# Reshaping a nanobody against fluorescence recovery protein

The target is fluorescence recovery protein from Pseudomonadota.

Target sequence: MNDLKWSDKEKRVARQAFEVALAAELAELIADFKVRAAAATEPDDLWAIEEHLRQRRKEIDWQYDYRYSQLIFIFARLLRDGRIREDQLFGLSEVKLSQIRRLASPE

Starting nanobody: EVQLVESGGGLVQPGRSLTLSCAASGFTVSKNVMGWYRQAPGKQRELVALIYKGATTYADSVKGRFTISRDNAKNSIYLQMNSLRPEDTALYYCAKEADPSSPLFTASSAYWGQGTQVTVSS

A model of the two together, with the target as the first chain:
């Protein structure tokens, strides 16, 4: 953050990549919810779904905290998790891309 | 140890059908959310279908053409793909839900097979 400036072009690239990843994750959560709801037959199934959704909401809120100081780490995690591809980030400076690649390394 | 082994991929002409299989070991398929994902060149990995107990759901792009199913005796799931199109060309992955403390179906948190390639070309 203190070393990185984000141009208007870079802000647009980052916002689009972030929003595409979040939309995909939420669509998968909805699909997961639908299949669990359709399978529910007892009250305990409802309590299990409630706990599952609470945990997933907390994880999504933590993972998708859009602040420029956090974007390098967020994109590295999204690359590592297969939620985005590196080409969705083309338009960011090479300094930023290099940092994201390094942080996305499995080790 | 959880293992997922996909098979049934190949090269097919548009309009043809193909059945993918996923043999699972180390857990009971019927007690878990299971799914098929695919990743085409230049695109993000995307959900194709999920199955849990007697319920299924599909991505809009494959509804009416693809059917996910399960055989409990073989501890396996299948994807019947009909009316295949060039845009269905992708590496198809079988996936088992992550544990309750992890995000659903990420590369680091879910169990994935090695994938089976489906290529739809004339």
């Amino acid at each position: 953050m203190n070393d990185l400036k984000w141009s208007d072009k870079e802000k647009r690239v980052a916002r689009q990549a972030f929003e595409v990843a979040l939309a995909a994750e939420l669509a998968e959560l909805i699909a997961d919810f639908k299949v669990r709801a359709a399978a529910a037959t007892e009250p305990d199934d409802l309590w299990a779904i409630e706990e599952h959704l609470r945990q997933r909401r907390k994880e999504i809120d933590w993972q998708y905290d859009y602040r420029y100081s956090q974007l390098i780490f967020i994109f590295a995690r999204l690359l590592r998790d297969g939620r985005i591809r590196e080409d969705q980030l083309f338009g960011l400076s090479e300094v930023k891309l290099s940092q994201i690649r390094r942080l996305a390394s499995p080790e | 140890e959880v293992q997922l082994v996909e098979s049934g991929g190949g090269l097919v002409q548009p309009g043809r059908s193909l059945t993918l299989s996923c043999a699972a070991s180390g857990f009971t398929v019927s007690k878990n959310v299971m799914g098929w994902y695919r990743q085409a060149p230049g695109k993000q990995r995307e959900l194709v279908a999920l199955i849990y107990k007697g319920a299924t759901t599909y991505a809009d792009s494959v509804k009416g053409r693809f059917t996910i199913s399960r055989d409990n005796a073989k501890n396996s799931i299948y994807l019947q793909m009909n009316s295949l199109r060039p845009e269905d060309t992708a590496l198809y992955y079988c996936a088992k839900e992550a544990d309750p403390s992890s995000p659903l179906f990420t590369a680091s948190s879910a169990y994935w097979g090695q994938g089976t390639q489906v290529t739809v070309s004339s």

Every structure and every change in binding described here is a computational prediction, not a measurement.

## CDR3 and the charged target surface

The first variant, Thr106Arg in the binder's CDR3 loop, ranks higher than the starting design and becomes the incumbent, the design on which further changes are made. Thr106 rests against target Asp81, whereas the arginine finds no lasting partner, although binder Ser108 gains a hydrogen bond to target Gln63. A positive charge may suit the acidic residues nearby, but no direct arginine contact explains the gain.

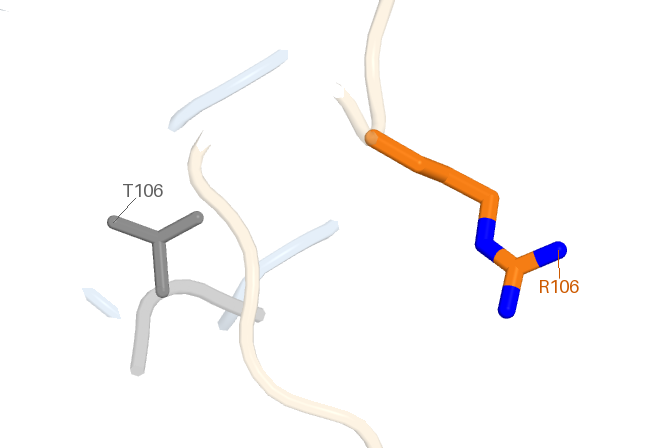
Thr106Arg, with the old binder overlaid on the new pose: old side chain gray, new one orange, and no target residue (otherwise blue) near enough to draw. Each close-up shows one of several predicted models, with close polar atoms joined by dashes; the description keeps to bonds found in a majority of the models.

With Glu97Lys + Pro100Tyr, computed binding goes up again, and both changes enter the incumbent. Glu97 forms a salt bridge with target Arg36 but sits near the like charge of target Asp32; the lysine pairs with target Glu28 instead. Pro100 only grazes the target, while the tyrosine lies against its His52, Gln55, Arg56 and Glu59, hydrogen bonding to Glu59 and, through the backbone, to His52.

The pose shifts, and target Arg36 finds new partners in the binder's Ala98 backbone and Asp99 side chain. Binder Ser101 also settles against target Ala48. Better charge matching and broader packing are both plausible causes, and this comparison cannot separate them.

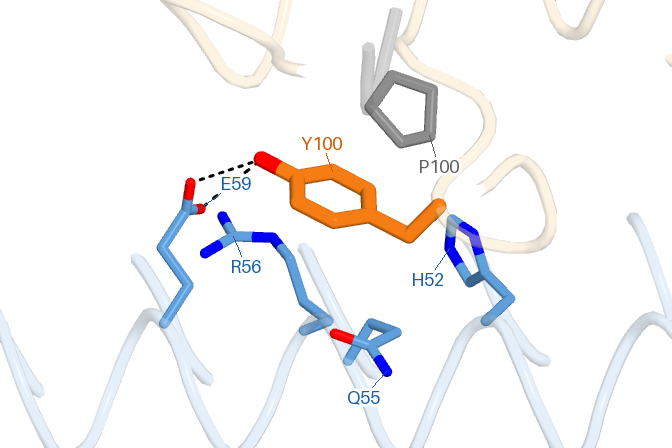
Pro100Tyr with target His52, Gln55, Arg56 and Glu59, the old binder overlaid on the new pose.

Thr57Ser + Ala107Leu ranks lower and is set aside. In CDR2, position 57 brushes target Ala31 and Val35 with either side chain, and position 107 in CDR3 has no stable contact before or after. Binder Ala55 trades target Ala39 for Val35, but so small a rearrangement does not clearly explain the loss.

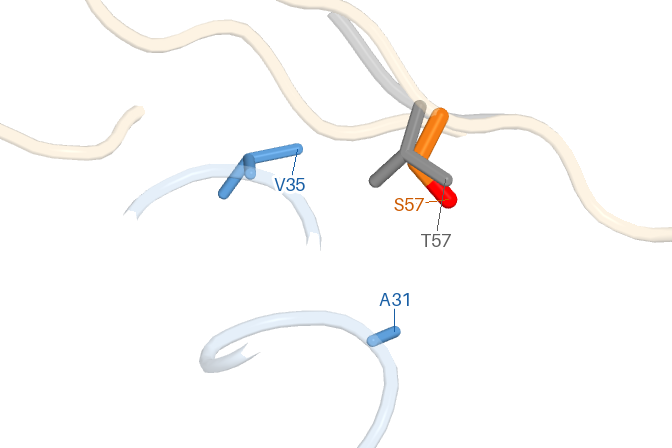
Thr57Ser beside target Ala31 and Val35.

## Position 100 and the helix around target His52

Tyr100Pro, on its own, is predicted to bind worse than the incumbent. Proline still lies against target His52, Gln55 and Arg56, but the hydrogen bonds to His52 and Glu59 disappear. Binder Ala98 and Asp99 also release target Arg36, and binder Ser101 leaves target Ala48. Proline has neither a hydroxyl nor a backbone NH, and in this setting the tyrosine seems to help position the neighboring stretch of loop.

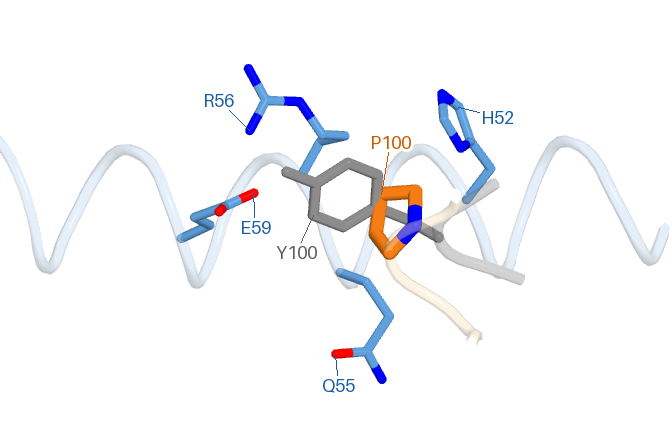
Tyr100Pro with target His52, Gln55, Arg56 and Glu59.

For Thr57Ser + Tyr100Pro, computed binding goes down sharply. The proline makes the same contacts as before, and the loop again loses its hold on target Arg36 and Ala48. Ser57 retains only a faint touch on target Ala31. Since the drop exceeds that for proline alone, threonine's methyl group may matter here more than its marginal contacts suggest.

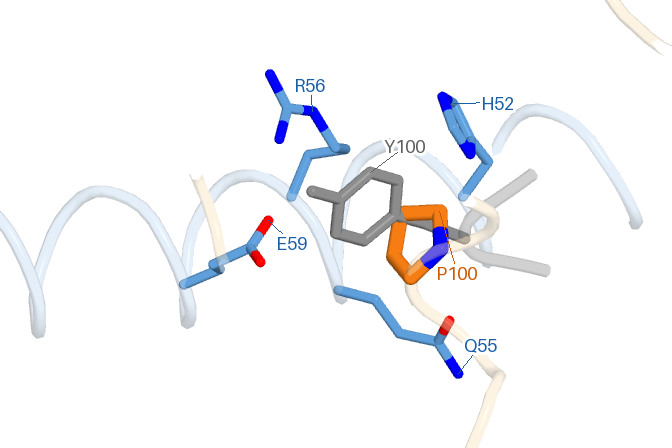
Tyr100Pro in the double variant, with target His52, Gln55, Arg56 and Glu59.

Tyr100Gly ranks far lower than the incumbent. In place of the tyrosine's packing and hydrogen bonds, glycine merely skims target Gln55 and Glu59. Binder Ala98 loses its bond to target Arg36, and binder Ser101 comes away from target Ala48 and Glu51. Removing the side chain probably costs both buried surface and loop rigidity.

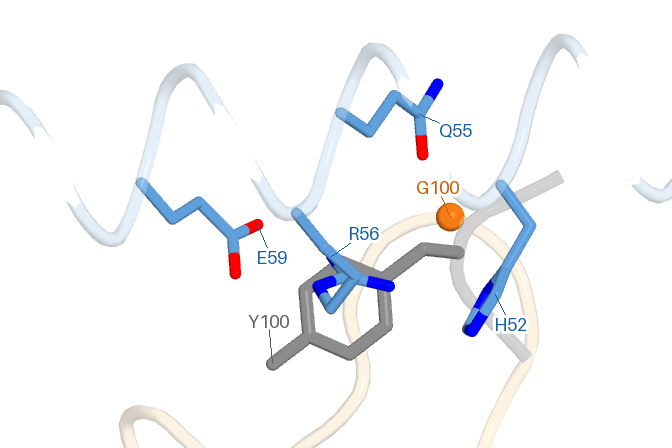
Tyr100Gly with target His52, Gln55, Arg56 and Glu59.

The combination Tyr100Pro + Ser102Asn + Ala107Leu is predicted to bind worse. Position 102 has no steady partner as serine or asparagine, and Leu107 only just reaches target Arg80 and Asp81. Binder Arg106 now forms a salt bridge with target Glu59 and leans on target Trp62. That apparently does not make up for losing the tyrosine's hydrogen bonds and the loop's links to target Arg36 and Ala48.

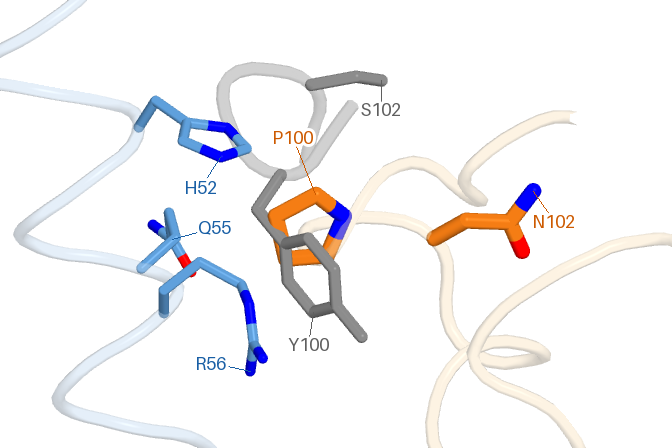
Tyr100Pro + Ser102Asn with target His52, Gln55 and Arg56, the old binder overlaid on the new pose.

Ala55Ile + Tyr100Ser sends computed binding down steeply. In CDR2, the larger isoleucine keeps alanine's contacts with target Ala38 and Ala39 and adds Val35. Ser100 sits against target Glu51 and His52 without the tyrosine's hydrogen bonds, and the salt bridge from binder Asp99 to target Arg36 breaks. Serine is probably too short to carry its hydroxyl to target Glu59, though the isoleucine may share the blame.

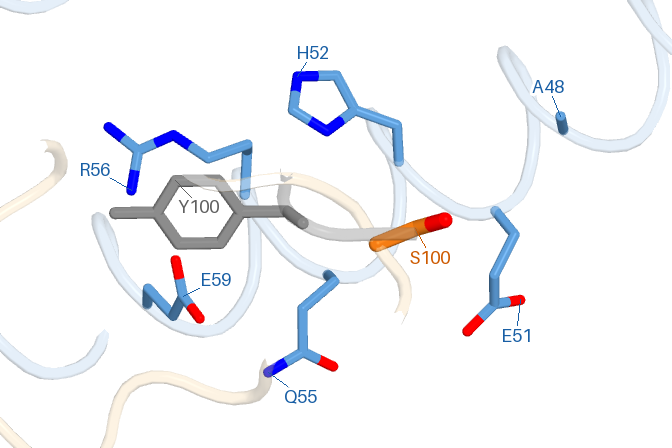
Tyr100Ser with target Ala48, Glu51, His52, Gln55, Arg56 and Glu59.

Thr57Ser + Tyr100Pro + Ala107Leu ranks about level with the incumbent, which stays. Ser57 remains peripheral and Pro100 packs as before, but the Leu107 backbone now hydrogen bonds to target Arg80. Binder Phe105 meets target Arg56, and framework Arg45 exchanges its bond to the backbone of target Asp81 for one to Gly82.

Adding Leu107 thus offsets the large loss seen with Thr57Ser + Tyr100Pro, even though Thr57Ser + Ala107Leu ranks lower with tyrosine present. The proline loop may be competitive when the later part of CDR3 finds other support.

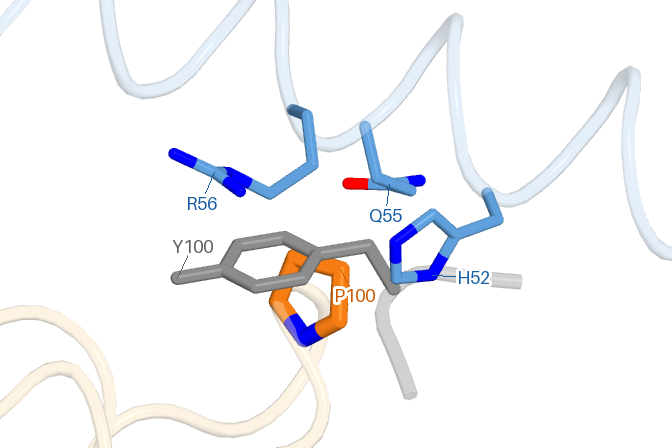
Tyr100Pro with target His52, Gln55 and Arg56, the old binder overlaid on the new pose.

## CDR2 and CDR3 along the target helices

With Lys53Asp in CDR2, computed binding goes down. The lysine rests on target Ala39, which the shorter aspartate hardly reaches, and binder Ala55 slips off Ala39 as well. The loss may reflect reduced packing, perhaps compounded by placing a negative charge in the neighborhood of target Asp45.

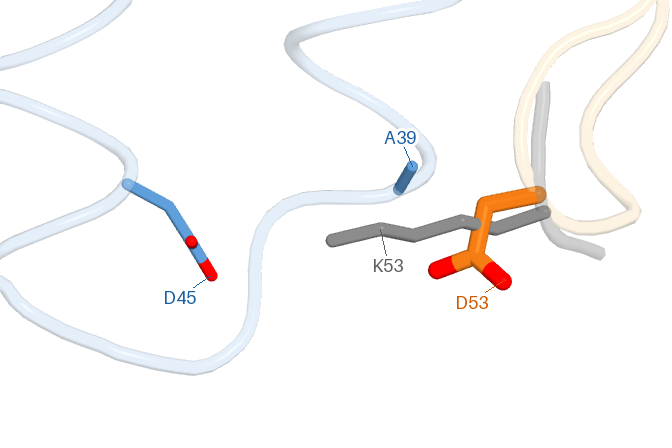
Lys53Asp with target Ala39 and Asp45.

Thr57Ser + Tyr100His is predicted to bind worse. Histidine imitates tyrosine fairly well, keeping the hydrogen bonds to target His52 and Glu59, but it no longer lies against target Arg56. Ser57 just brushes target Val35, while binder Ser101 loses target Glu51 and binder Ser109 loses target Arg83. The smaller ring may cover the helix less well, but its effect is not separated from that of Ser57.

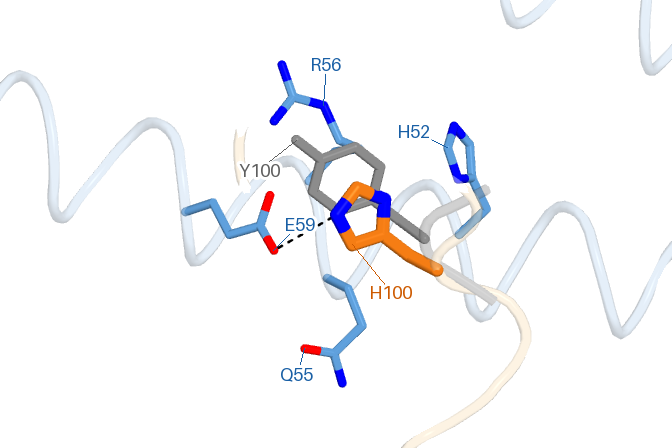
Tyr100His with target His52, Gln55, Arg56 and Glu59.

Leu50Tyr + Lys53Met, both in CDR2, ranks far lower. The variant cannot be placed reliably on the target, so there are no new contacts to interpret. In the incumbent, Leu50 fits against target Ala31, Asp32 and Val35, and Lys53 against target Ala39. A tyrosine could be too bulky for that close fit, though the loss of the lysine's charge may also count.

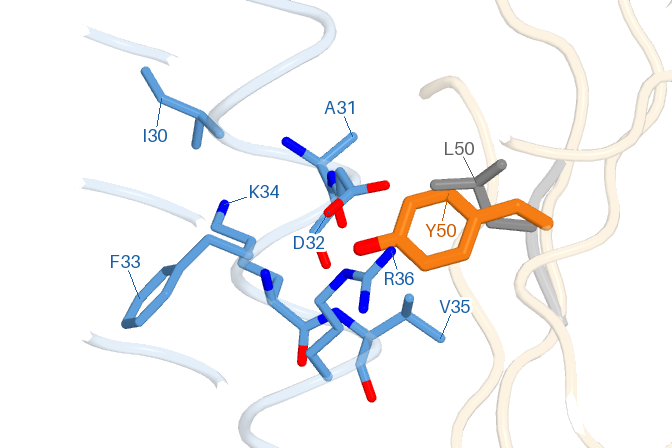
Leu50Tyr with target residues Ile30 through Arg36, the variant overlaid on the earlier design's pose.

Tyr52Arg + Lys97Val + Ser109Thr is predicted to bind much worse. Again no trustworthy arrangement of the complex emerges. In the incumbent, Tyr52 covers target Val35, Arg36 and Ala39, Lys97 pairs with target Glu28, and Ser109 hydrogen bonds to target Arg83. An arginine facing Arg36 could be repelled, and valine cannot form a salt bridge, but no single change can be shown to be responsible.

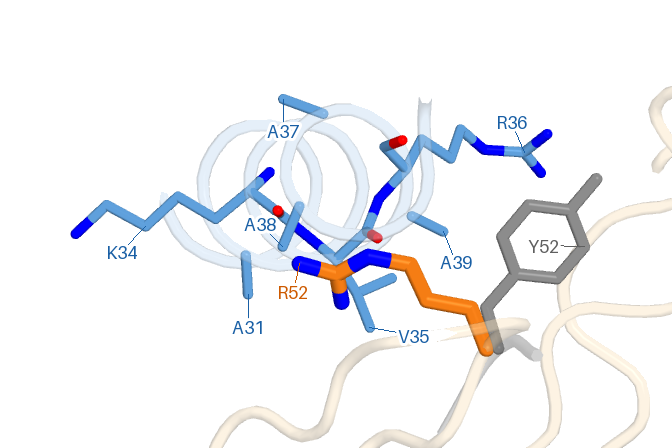
Tyr52Arg near target Val35, Arg36, Ala39 and their neighbors, the variant overlaid on the earlier design's pose.

## The CDR3 stretch from 98 to 102

Computed binding goes down with Ile51Asn + Ala98Ile + Tyr100Lys. Position 51 in CDR2 stays at the fringe of target Val35. Ile98 lacks alanine's backbone bond to target Arg36, and Lys100 holds none of the tyrosine's contacts, forming no stable pair even with target Glu59. The pose shifts too, so the loss may be spread across the interface.

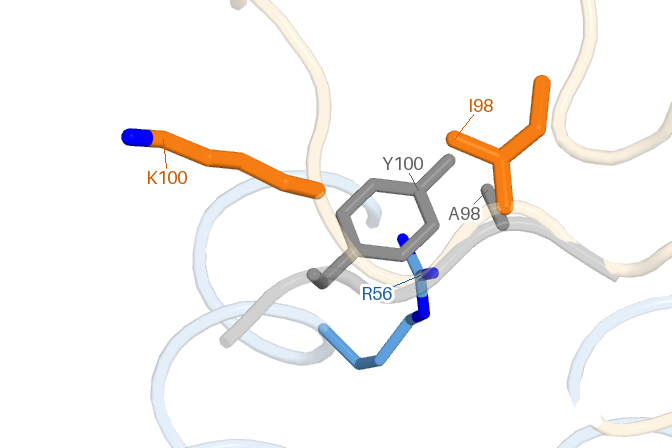
Ala98Ile + Tyr100Lys with target Arg56, the old binder overlaid on the new pose.

The single change Ser101Val ranks far lower. Serine nestles against target Ala48 and Glu51, whereas valine makes only glancing contact with target Glu59. Binder Ala98 and Asp99 let go of target Arg36, and Tyr100 loses its backbone bond to target His52. The branched, nonpolar side chain seems incompatible with the loop shape that supports those contacts.

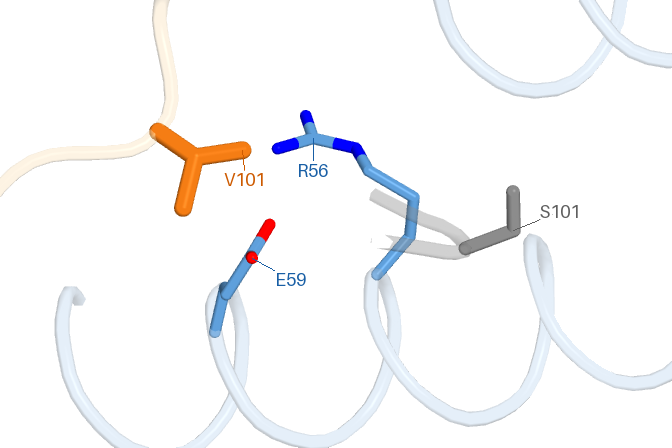
Ser101Val with target Arg56 and Glu59, the old binder overlaid on the new pose.

Ala98Leu + Tyr100Pro + Ser102Asn is predicted to bind better and becomes the incumbent. The changed residues' own contacts do not explain why: Leu98 gives up the backbone bond to target Arg36, Asn102 has no steady partner, and Pro100 meets target His52, Gln55 and Arg56 without the tyrosine's hydrogen bonds.

Gains appear in the binder framework, where Gln44 leaves target Gln88 and lies against Arg83, and Arg45 bonds to the backbone of target Arg80 and Gly82. Binder Val33, meanwhile, leaves target Val35 and Arg36. The earlier variant with Pro100 and Asn102, which ranks lower, has its leucine at 107 instead of 98. Leu98 may therefore help the proline loop seat differently, but it is never tested alone.

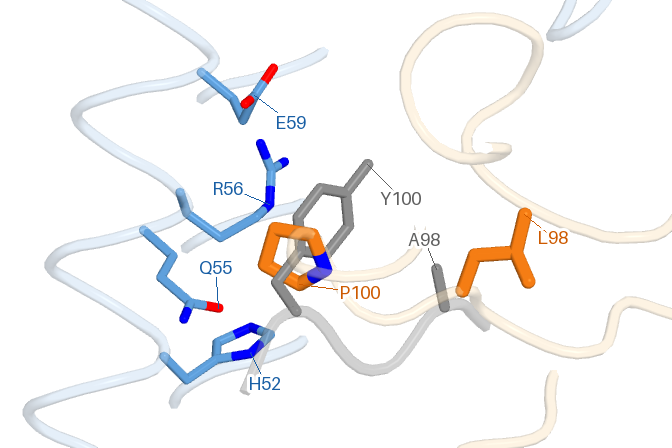
Ala98Leu + Tyr100Pro with target His52, Gln55, Arg56 and Glu59, the old binder overlaid on the new pose.

## The whole interface

The best design overall carries Glu97Lys + Ala98Leu + Ser102Asn + Thr106Arg, with position 100 back at its original proline. It ranks far higher than the start, and its interface is predicted with confidence.

Final sequence: EVQLVESGGGLVQPGRSLTLSCAASGFTVSKNVMGWYRQAPGKQRELVALIYKGATTYADSVKGRFTISRDNAKNSIYLQMNSLRPEDTALYYCAKKLDPSNPLFRASSAYWGQGTQVTVSS

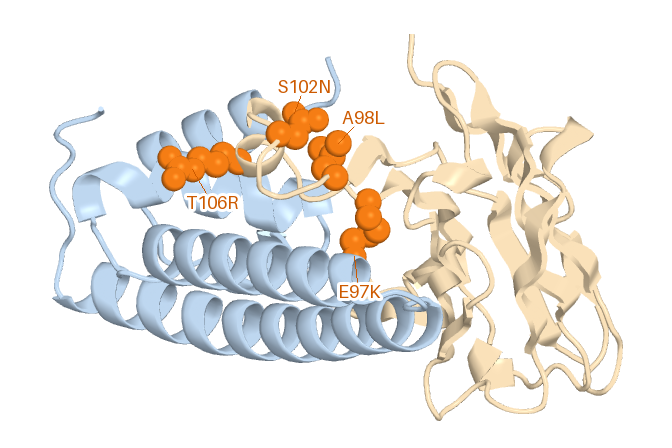
The final complex, with the target pale blue, the binder pale orange and side chains that differ from the start as orange spheres.

The predictions favor a binder that meets this target's acidic residues with positive charges and hydrogen bond donors. Binder Lys97 pairs with target Glu28 and Asp32, with framework Tyr37 also bonding to Glu28, and binder Arg106 pairs with target Glu59 beside Trp62. Target Asp81 takes hydrogen bonds from binder Ser108, Ser109 and Trp112. Around it, the binder backbone from 105 to 107 engages target Arg77 and Arg80, while framework Gln44 and Arg45 hold the target backbone between Arg80 and Arg83.

Against the nonpolar strip of target Ala31, Val35, Ala38 and Ala39, the predictions favor the original CDR2 surface of Leu50, Tyr52, Ala55 and Thr57. They argue against aspartate at 53 and, less directly because other changes accompany them, against tyrosine at 50 or arginine at 52.

In CDR3, they favor a small serine over valine at 101, and a ring at 100 that covers target His52, Gln55 and Arg56. Tyrosine is preferred there when nothing else changes, while proline comes out ahead in the company of Leu98 and Asn102. Glycine at 100 is best avoided, as, probably, is any change that loosens this loop without giving the binder support elsewhere.